The target is a DUF6957 domain-containing protein.

Target sequence: MSDIHEQVAELFRLDGARIPGFNGDEAKAEAEAILSCRGRRYCVVRDWIIVDVDVPADYRVALTEEGLEPFVLYAEDRVLHSGGTWRKRGYVRTTFSTSKPEPHVFRTRDMTFVLMGQGCRKTASLEVVMAIANRRLV

Starting antibody Fv, with heavy (HC) and light (LC) chains each numbered sequentially: VH: QVQLQESGPGLVKPSETLSLTCTVSGFSISGANLHWVRQAPGKGLEWLGVINELLRTNYNTPFTSRLTISVDTSKNQFSLKLSSVTAADTAVYYCARFGLMTADHWGQGTLVTVSS VL: EIVLTQSPDFQSVTPKEKVTITCRASQSVILDLHWYQQKPDQSPKLLIKHASSLLSGIPSRFSGSGSGTDFTLTINSLEAEDAATYYCQQSYNEPLTFGQGTKLEIK

Backbone model:
Amino acid sequence: MSDIHEQVAELFRLDGARIPGFNGDEAKAEAEAILSCRGRRYCVVRDWIIVDVDVPADYRVALTEEGLEPFVLYAEDRVLHSGGTWRKRGYVRTTFSTSKPEPHVFRTRDMTFVLMGQGCRKTASLEVVMAIANRRLV
Amino acid sequence: QVQLQESGPGLVKPSETLSLTCTVSGFSISGANLHWVRQAPGKGLEWLGVINELLRTNYNTPFTSRLTISVDTSKNQFSLKLSSVTAADTAVYYCARFGLMTADHWGQGTLVTVSS
Amino acid sequence: EIVLTQSPDFQSVTPKEKVTITCRASQSVILDLHWYQQKPDQSPKLLIKHASSLLSGIPSRFSGSGSGTDFTLTINSLEAEDAATYYCQQSYNEPLTFGQGTKLEIK
């Protein structure tokens, strides 16, 4: 098992095959976010990574009971946020998703994300994801 | 054998800075997840903060302006400084190493009394 | 901040009886809830991690259950050495928080 620092570093590298997200300019991406959010809050991101979280079986059952799926989203470039009062630049690090990944949409309980341009899909352990979520490693 | 041992003055005057050191053995402090927890007499456990494997800190909200956690890798030590102390800061202070977000190893604790 | 509320605060118990301690979280912590034992004048000791995983060397009379917001620590046949204060702790989100503690005494 490699060092947890190395696992985090590997997670955030933009290596391997890039996959397509939303194809369009910022105005079209916002329109898609408004339609996709179903009246909820929305965010448009670039340089995104969908992480398949490798969770133990009992943890997966607990997630399902909460209406959650073992995926998280990281993005380095927050393009647009529905609230308008947040910092316009910075990282996005989500909680667990409420659905399986869609081609250019990622959903959490509080937010719908439109994933602009190309991104990556990776796998990480629960340990790594929880350490990042609790700011232990970033 | 993983061990953590707190050291520092047991008595600190009000308004001064409480300063403690945790000396560790049996593991490298580099890349470790290191926390401070305190317990006021007769009260429960209170999480103070962490210095993580990347030397980043996070502090419990009431302490953000007064608390500093730092590490000295050459001495295999990490430290706590809590400024502007009052009687409310009288407690037993524990250092701990966390594994998977749980404190799997604790120091013995050291009582610090804040009194004039 | 996630608040953990334990019940009861204090319980006086007869040896060999079953003891149940609850911990209720103000929001879901999934399975990221852990239990510690602290005997008088000692450091806390981790008993159970991730709701139900008993640490090596902890007697099998200890067990944990629950998920989401409601968790239980059970001691199936209390022994005199189990007189201690018990704390739950969540690791779902920082700041890490502890319950207020449950003190068990022997009658």
């Amino acid at each position: 098992m490699s060092d947890i620092h190395e696992q985090v570093a590997e997670l955030f590298r933009l290596d391997g095959a890039r996959i397509p997200g939303f194809n369009g300019d910022e105005a079209k991406a916002e329109a898609e976010a408004i339609l996709s959010c179903r009246g909820r809050r929305y965010c448009v991101v670039r340089d995104w990574i969908i992480v398949d979280v490798d969770v133990p079986a009992d943890y997966r059952v607990a997630l399902t009971e909460e209406g959650l799926e073992p995926f998280v989203l990281y993005a380095e470039d927050r393009v647009l946020h529905s609230g308008g009062t947040w910092r316009k630049r910075g990282y996005v690090r989500t909680t667990f998703s409420t659905s399986k990944p869609e081609p250019h949409v990622f959903r959490t309980r509080d937010m719908t994300f439109v994933l602009m341009g190309q991104g990556c899909r990776k796998t990480a352990s629960l340990e790594v994801v929880m350490a990042i979520a609790n700011r232990r490693l970033v | 054998q993983v061990q953590l041992q707190e050291s520092g003055p047991g008595l600190v005057k009000p308004s001064e800075t409480l300063s403690l050191t945790c000396t560790v053995s049996g593991f490298s402090i580099s890349g470790a997840n290191l926390h401070w927890v305190r317990q006021a007499p007769g009260k429960g456990l209170e999480w103070l903060g962490v210095i993580n494997e990347l030397l980043r800190t996070n502090y419990n909200t009431p302490f953000t302006s007064r608390l500093t956690i730092s590490v000295d890798t050459s001495k295999n030590q990490f430290s706590l400084k809590l400024s502007s102390v009052t009687a409310a800061d009288t407690a037993v202070y524990y250092c701990a190493r966390f594994g998977l977000m749980t404190a799997d190893h604790w120091g013995q604790g050291t009582l610090v009394t804040v009194s004039s | 901040e996630i608040v953990l509320t334990q019940s009861p605060d204090f319980q006086s118990v007869t040896p060999k009886e079953k003891v149940t301690i609850t911990c209720r979280a103000s929001q879901s912590v999934i399975l990221d809830l852990h239990w510690y034992q602290q005997k008088p004048d000692q450091s806390p000791k981790l008993l159970i991690k991730h709701a139900s995983s008993l640490l090596s060397g902890i007697p099998s009379r200890f067990s944990g259950s629950g998920s989401g917001t409601d968790f239980t620590l059970t001691i199936n046949s209390l022994e005199a050495e189990d007189a201690a204060t018990y704390y739950c702790q969540q690791s779902y989100n920082e700041p890490l928080t502890f319950g207020q503690g449950t003190k068990l005494e022997i009658k």

All structures and effects on binding here are computational predictions, not measurements.

## Mutant 1

The variant with HC p.Glu53Gln and LC p.Leu31Val is predicted to bind far more weakly than the starting design, our baseline. HC Glu53 lies against target His5 and Leu137, its backbone hydrogen-bonding to His5, while LC Leu31 covers target Asp58, Tyr59 and Ala62. The mutant cannot be placed reliably, so the lost charge or the shorter side chain could be responsible.

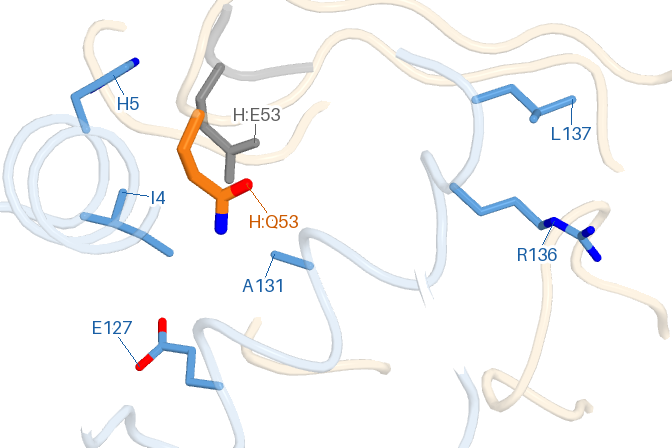
HC p.Glu53Gln near target His5 and Leu137, with the old side chain gray, the new one orange and target residues blue. Only one of the repeated predictions is pictured each time, with dashes for its possible hydrogen bonds; the text follows the consensus of the predictions, so the two can differ.

## Mutant 2

Applied to the baseline, HC p.Glu53Leu with LC p.Leu31Val and p.Glu94Tyr strongly disfavors predicted binding. This alters the same two sites plus LC Glu94, which rests on target Asn134 and hydrogen-bonds to it through the backbone. Again no dependable complex emerges. LC Val31 is common to both mutants, but is not tested alone.

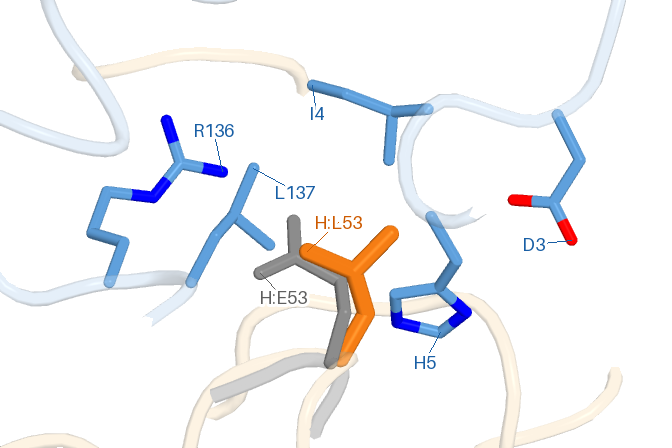
HC p.Glu53Leu overlaid on the baseline pose, near target His5 and Leu137.

## Mutant 3

HC p.Leu100Val with LC p.Ser91Gln appears to improve modelled binding. HC Val100 keeps leucine's contact with target Glu127 and adds Met130. LC Gln91 gives up serine's backbone hydrogen bond to target Asn134 and only grazes Met130.

The antibody also shifts: HC Glu53 moves from target His5 to Val8, and HC Arg56 settles against target Tyr91. The gain may come from this reseating, which neither substitution can claim alone. Both carry forward into the new baseline.

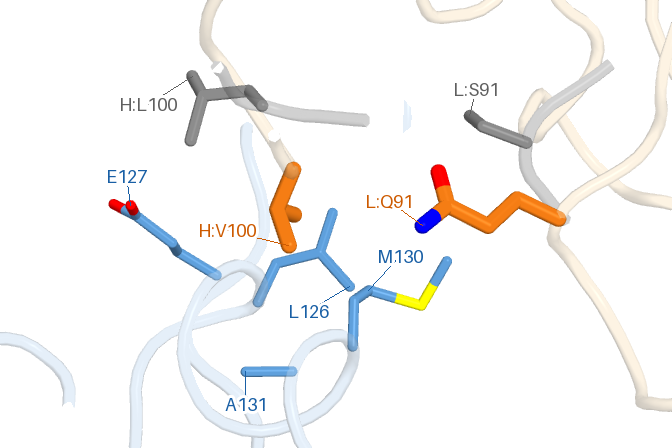
HC p.Leu100Val and LC p.Ser91Gln with target Glu127 and Met130.

## Mutant 4

Note that LC p.Ser28Asp, p.Ile30Phe and p.Leu31Lys together are expected to weaken the complex greatly. In the baseline, LC Ser28 hydrogen-bonds to target Glu66, and LC Ile30 fits against Tyr59, Ala62, Leu63 and Glu66, on the target helix that LC Leu31 also covers. The mutant has no trustworthy pose. Plausibly, aspartate repels Glu66 while the ring and the lysine disturb a close aliphatic fit.

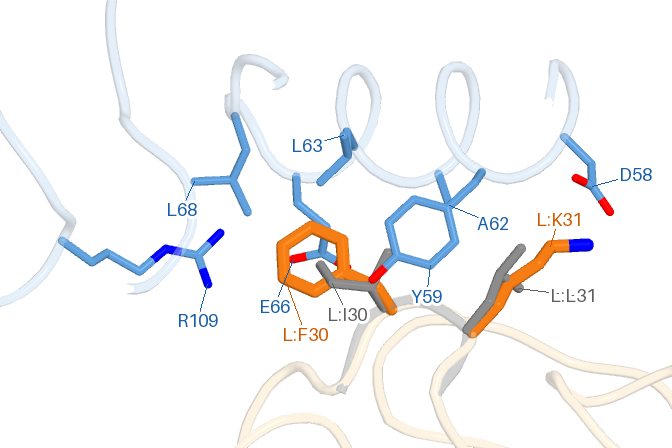
LC p.Ile30Phe and p.Leu31Lys overlaid on the baseline pose, near target Tyr59, Ala62 and Glu66.

## Mutant 5

So, HC p.Gly31Gln with LC p.Ile30Phe and p.Asn93Glu versus the baseline: the mutant is computed to bind much more weakly. Its placement is uncertain. Beforehand, HC Gly31 only brushes target His5, and LC Asn93 skims target Asn134 and Arg135. That makes the loss of well-packed LC Ile30 the likeliest cause, although replacing a glycine can also strain a loop.

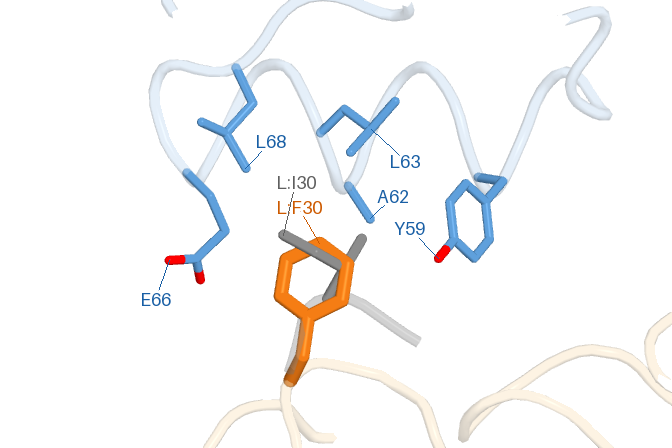
LC p.Ile30Phe with target Tyr59, Ala62, Leu63 and Glu66.

## Mutant 6

The variant with HC p.Asn33Ile, HC p.Met101Arg and LC p.Ser28His is expected to bind more weakly than the baseline. HC position 33 stays peripheral, while HC Arg101 turns a glancing contact with target Glu127 into a salt bridge. LC His28 leans on target Glu66 but hydrogen-bonds to target Arg109 instead. Elsewhere, HC Glu53 gains a salt bridge to target Arg93, and HC Leu54 leaves target Val8. The new ion pairs may not repay that lost hydrophobic contact.

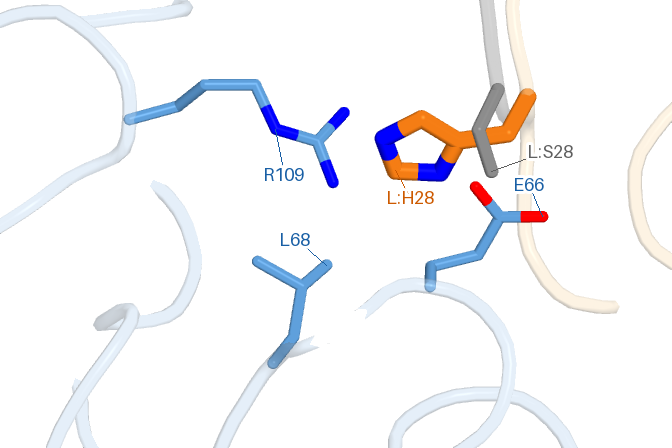
LC p.Ser28His with target Glu66, Leu68 and Arg109.

## Mutant 7

Applied to the baseline, HC p.Asn58Asp with LC p.Tyr92Met is predicted to be roughly neutral. HC position 58 remains at the fringe, near target Asn134. LC Met92 loses tyrosine's contact with target Phe96, and LC Ile30 slips off target Glu66. In apparent compensation, HC Asn52 meets target Ala133, HC Glu53 regains target His5, and HC Tyr59 makes a backbone hydrogen bond to target Arg136. Neither substitution is kept.

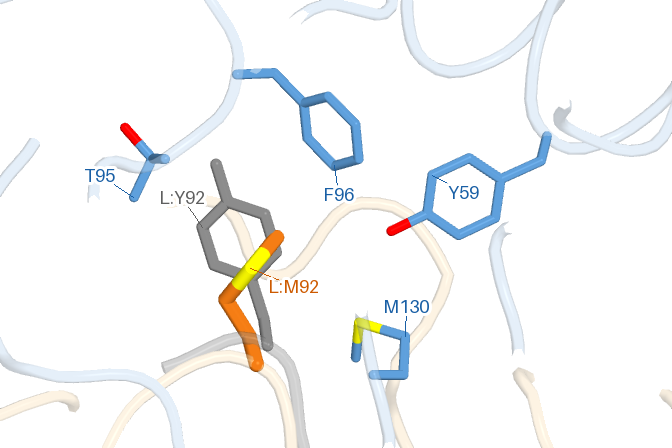
LC p.Tyr92Met with target Tyr59, Phe96 and Met130.

## Mutant 8

LC p.Asp32His with p.Glu94Thr appears to impair modelled binding severely. LC His32 preserves aspartate's hydrogen bond and packing with target Tyr59 and adds Met130, while LC Thr94 holds target Asn134 but loses Ala133. These local changes seem too modest to explain the drop. However, the antibody shifts, and despite some new contacts, HC Glu53, Leu54 and Arg56 lose target Val8, Phe12 and Tyr91, respectively. The cost may lie there.

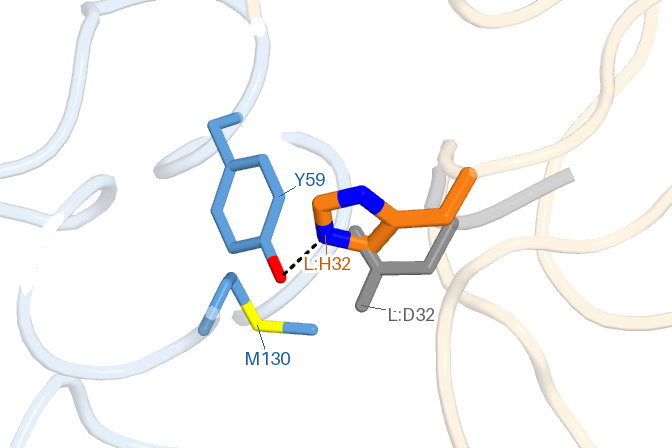
LC p.Asp32His with target Tyr59 and Met130.

## Mutant 9

HC p.Leu54Val with LC p.Leu31Thr and p.Glu94Ser is expected to weaken the complex sharply. HC Leu54 normally occupies a hydrophobic patch of target Val8, Phe12 and Ile132, which valine may be too short to span. The LC substitutions likewise trim side chains lying on the target's Tyr59 helix and on Ala133 and Asn134. Without a credible pose, lost packing remains an inference.

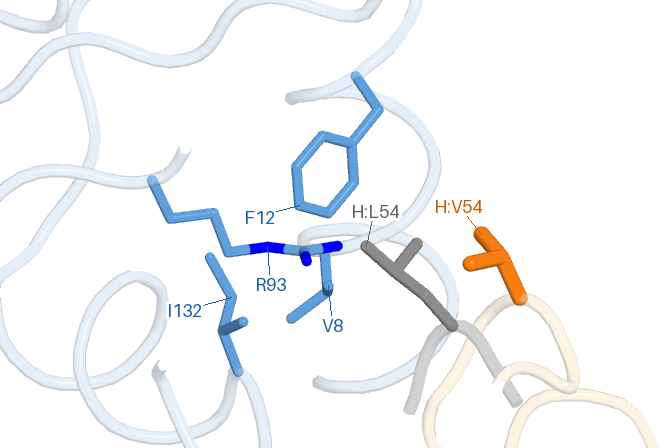
HC p.Leu54Val with target Val8, Phe12 and Ile132.

## Mutant 10

So, HC p.Asn58Ser and p.Val100Tyr with LC p.Leu31Phe versus the baseline: predicted binding is weaker. HC Tyr100 adds target Leu126 to valine's contacts, LC Phe31 retains leucine's partners, and HC Ser58 stays marginal. The contacts do not explain the decline, though the pose shifts, perhaps to accommodate the rings.

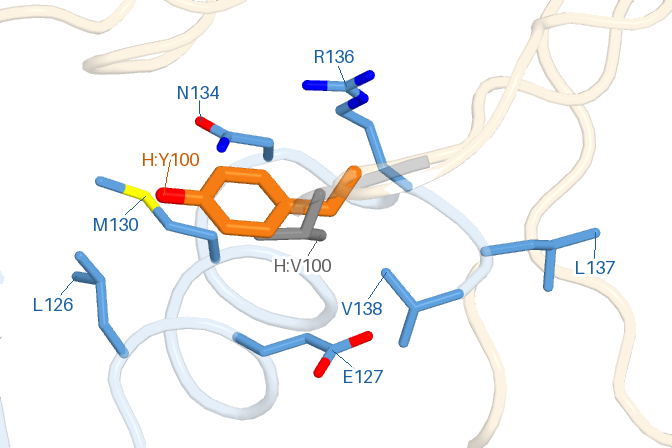
HC p.Val100Tyr with target Leu126, Glu127 and Met130.

## Mutant 11

The variant with HC p.Arg56Phe and LC p.Ile30Met is predicted to bind far more weakly than the baseline. HC Arg56 lies on target Tyr91 and pairs with Glu76, though close to the target's positive Arg93. Phenylalanine cannot form a salt bridge, and flexible methionine may fit the target helix less snugly than branched LC Ile30. No reliable structure is available to check either idea.

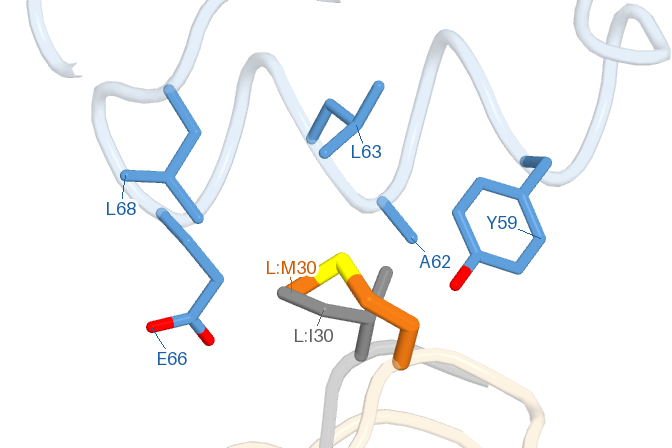
LC p.Ile30Met with target Tyr59, Ala62, Leu63 and Glu66.

## Mutant 12

Applied to the baseline, HC p.Arg56Glu and p.Met101Asn with LC p.Leu96Phe favor predicted binding. HC Glu56 stays on target Tyr91 and gives up the Glu76 pairing, but turns the repulsion with target Arg93 into a salt bridge. HC position 101 still only grazes target Glu127, and LC position 96 has no persistent target contact before or after. Charge reversal is the most plausible explanation, though indirect effects of the other two remain possible. All three enter the baseline.

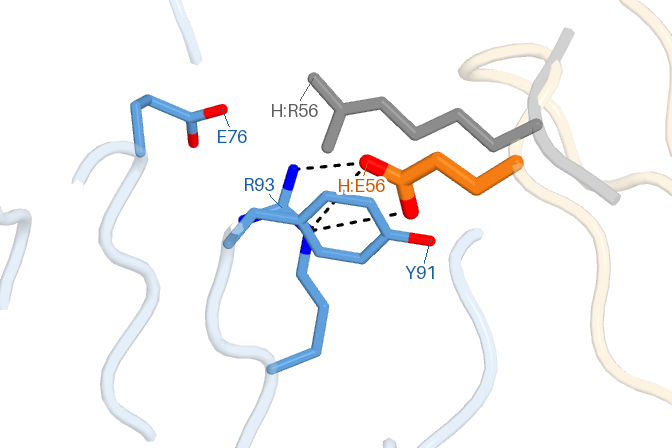
HC p.Arg56Glu with target Glu76, Tyr91 and Arg93.

## Mutant 13

HC p.Leu55Arg with p.Val100Asp appears to impair computed binding. HC position 55 makes no lasting target contact in either form. HC Asp100 replaces valine's packing on target Glu127 with a nearby like charge, and HC Leu54 loses target Ile132. Those costs probably outweigh new hydrogen bonds from HC Asn101 and LC Asn93 to the target backbone.

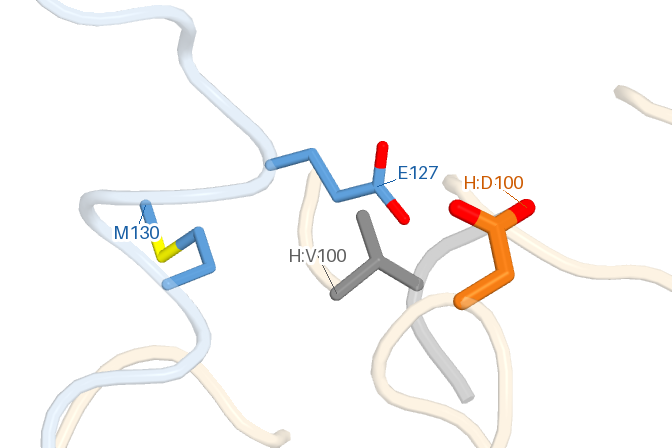
HC p.Val100Asp with target Glu127 and Met130.

## Mutant 14

Note that HC p.Glu53Tyr with LC p.Tyr92Met is expected to weaken the complex greatly. HC Tyr53 keeps target Val8 but loses Ala131, and neighbouring HC Leu54 comes off target Val8 and Ile132. LC Met92 forfeits target Phe96 and a backbone hydrogen bond to Asn134. Since LC Met92 is tolerated in mutant 7, suspicion falls on bulky HC Tyr53, although the baseline and partner substitution differ.

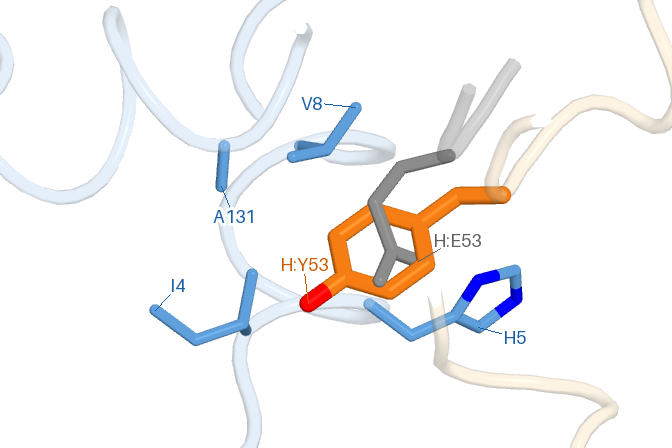
HC p.Glu53Tyr with target His5, Val8 and Ala131.

## What the target favors

The best design is mutant 12: VH: QVQLQESGPGLVKPSETLSLTCTVSGFSISGANLHWVRQAPGKGLEWLGVINELLETNYNTPFTSRLTISVDTSKNQFSLKLSSVTAADTAVYYCARFGVNTADHWGQGTLVTVSS VL: EIVLTQSPDFQSVTPKEKVTITCRASQSVILDLHWYQQKPDQSPKLLIKHASSLLSGIPSRFSGSGSGTDFTLTINSLEAEDAATYYCQQQYNEPFTFGQGTKLEIK

It carries HC p.Arg56Glu, p.Leu100Val and p.Met101Asn with LC p.Ser91Gln and p.Leu96Phe. Its predicted binding is far better than the starting design's, with moderate confidence in the interface.

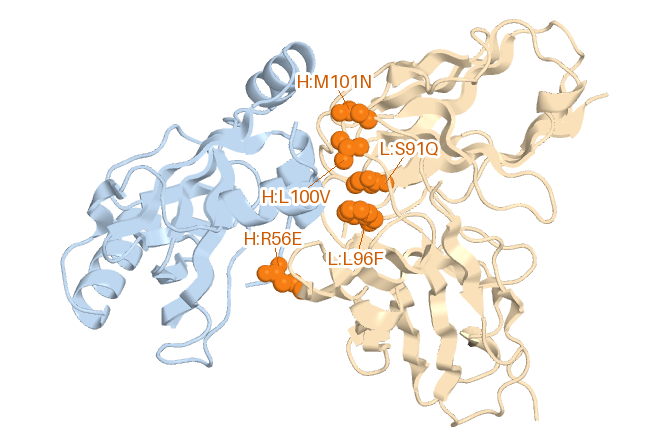
The final complex, with the target pale blue, the antibody pale orange and substituted side chains as orange spheres.

On the heavy chain, the predictions favor Leu54 against target Val8, Phe12 and Ile132, with HC Glu53 alongside. They also favor an acid at HC 56, facing target Arg93, and a compact nonpolar residue at HC 100, against target Glu127.

On the light chain, they favor aliphatic Ile30 and Leu31 along the target helix, flanked by LC Ser28 and Asp32 hydrogen-bonding to target Glu66 and Tyr59. LC Tyr92, Asn93 and Glu94 cover target Phe96 and the loop from Ala133 to Arg135.

Because every mutant combines substitutions, the warnings are tentative. The predictions argue against rings at HC 53, HC 100, LC 30 or LC 31, an acid at HC 100, and shortening HC Leu54, LC Leu31 or LC Glu94. Extra polar contacts seem a poor trade whenever HC Leu54 loses part of its hydrophobic patch.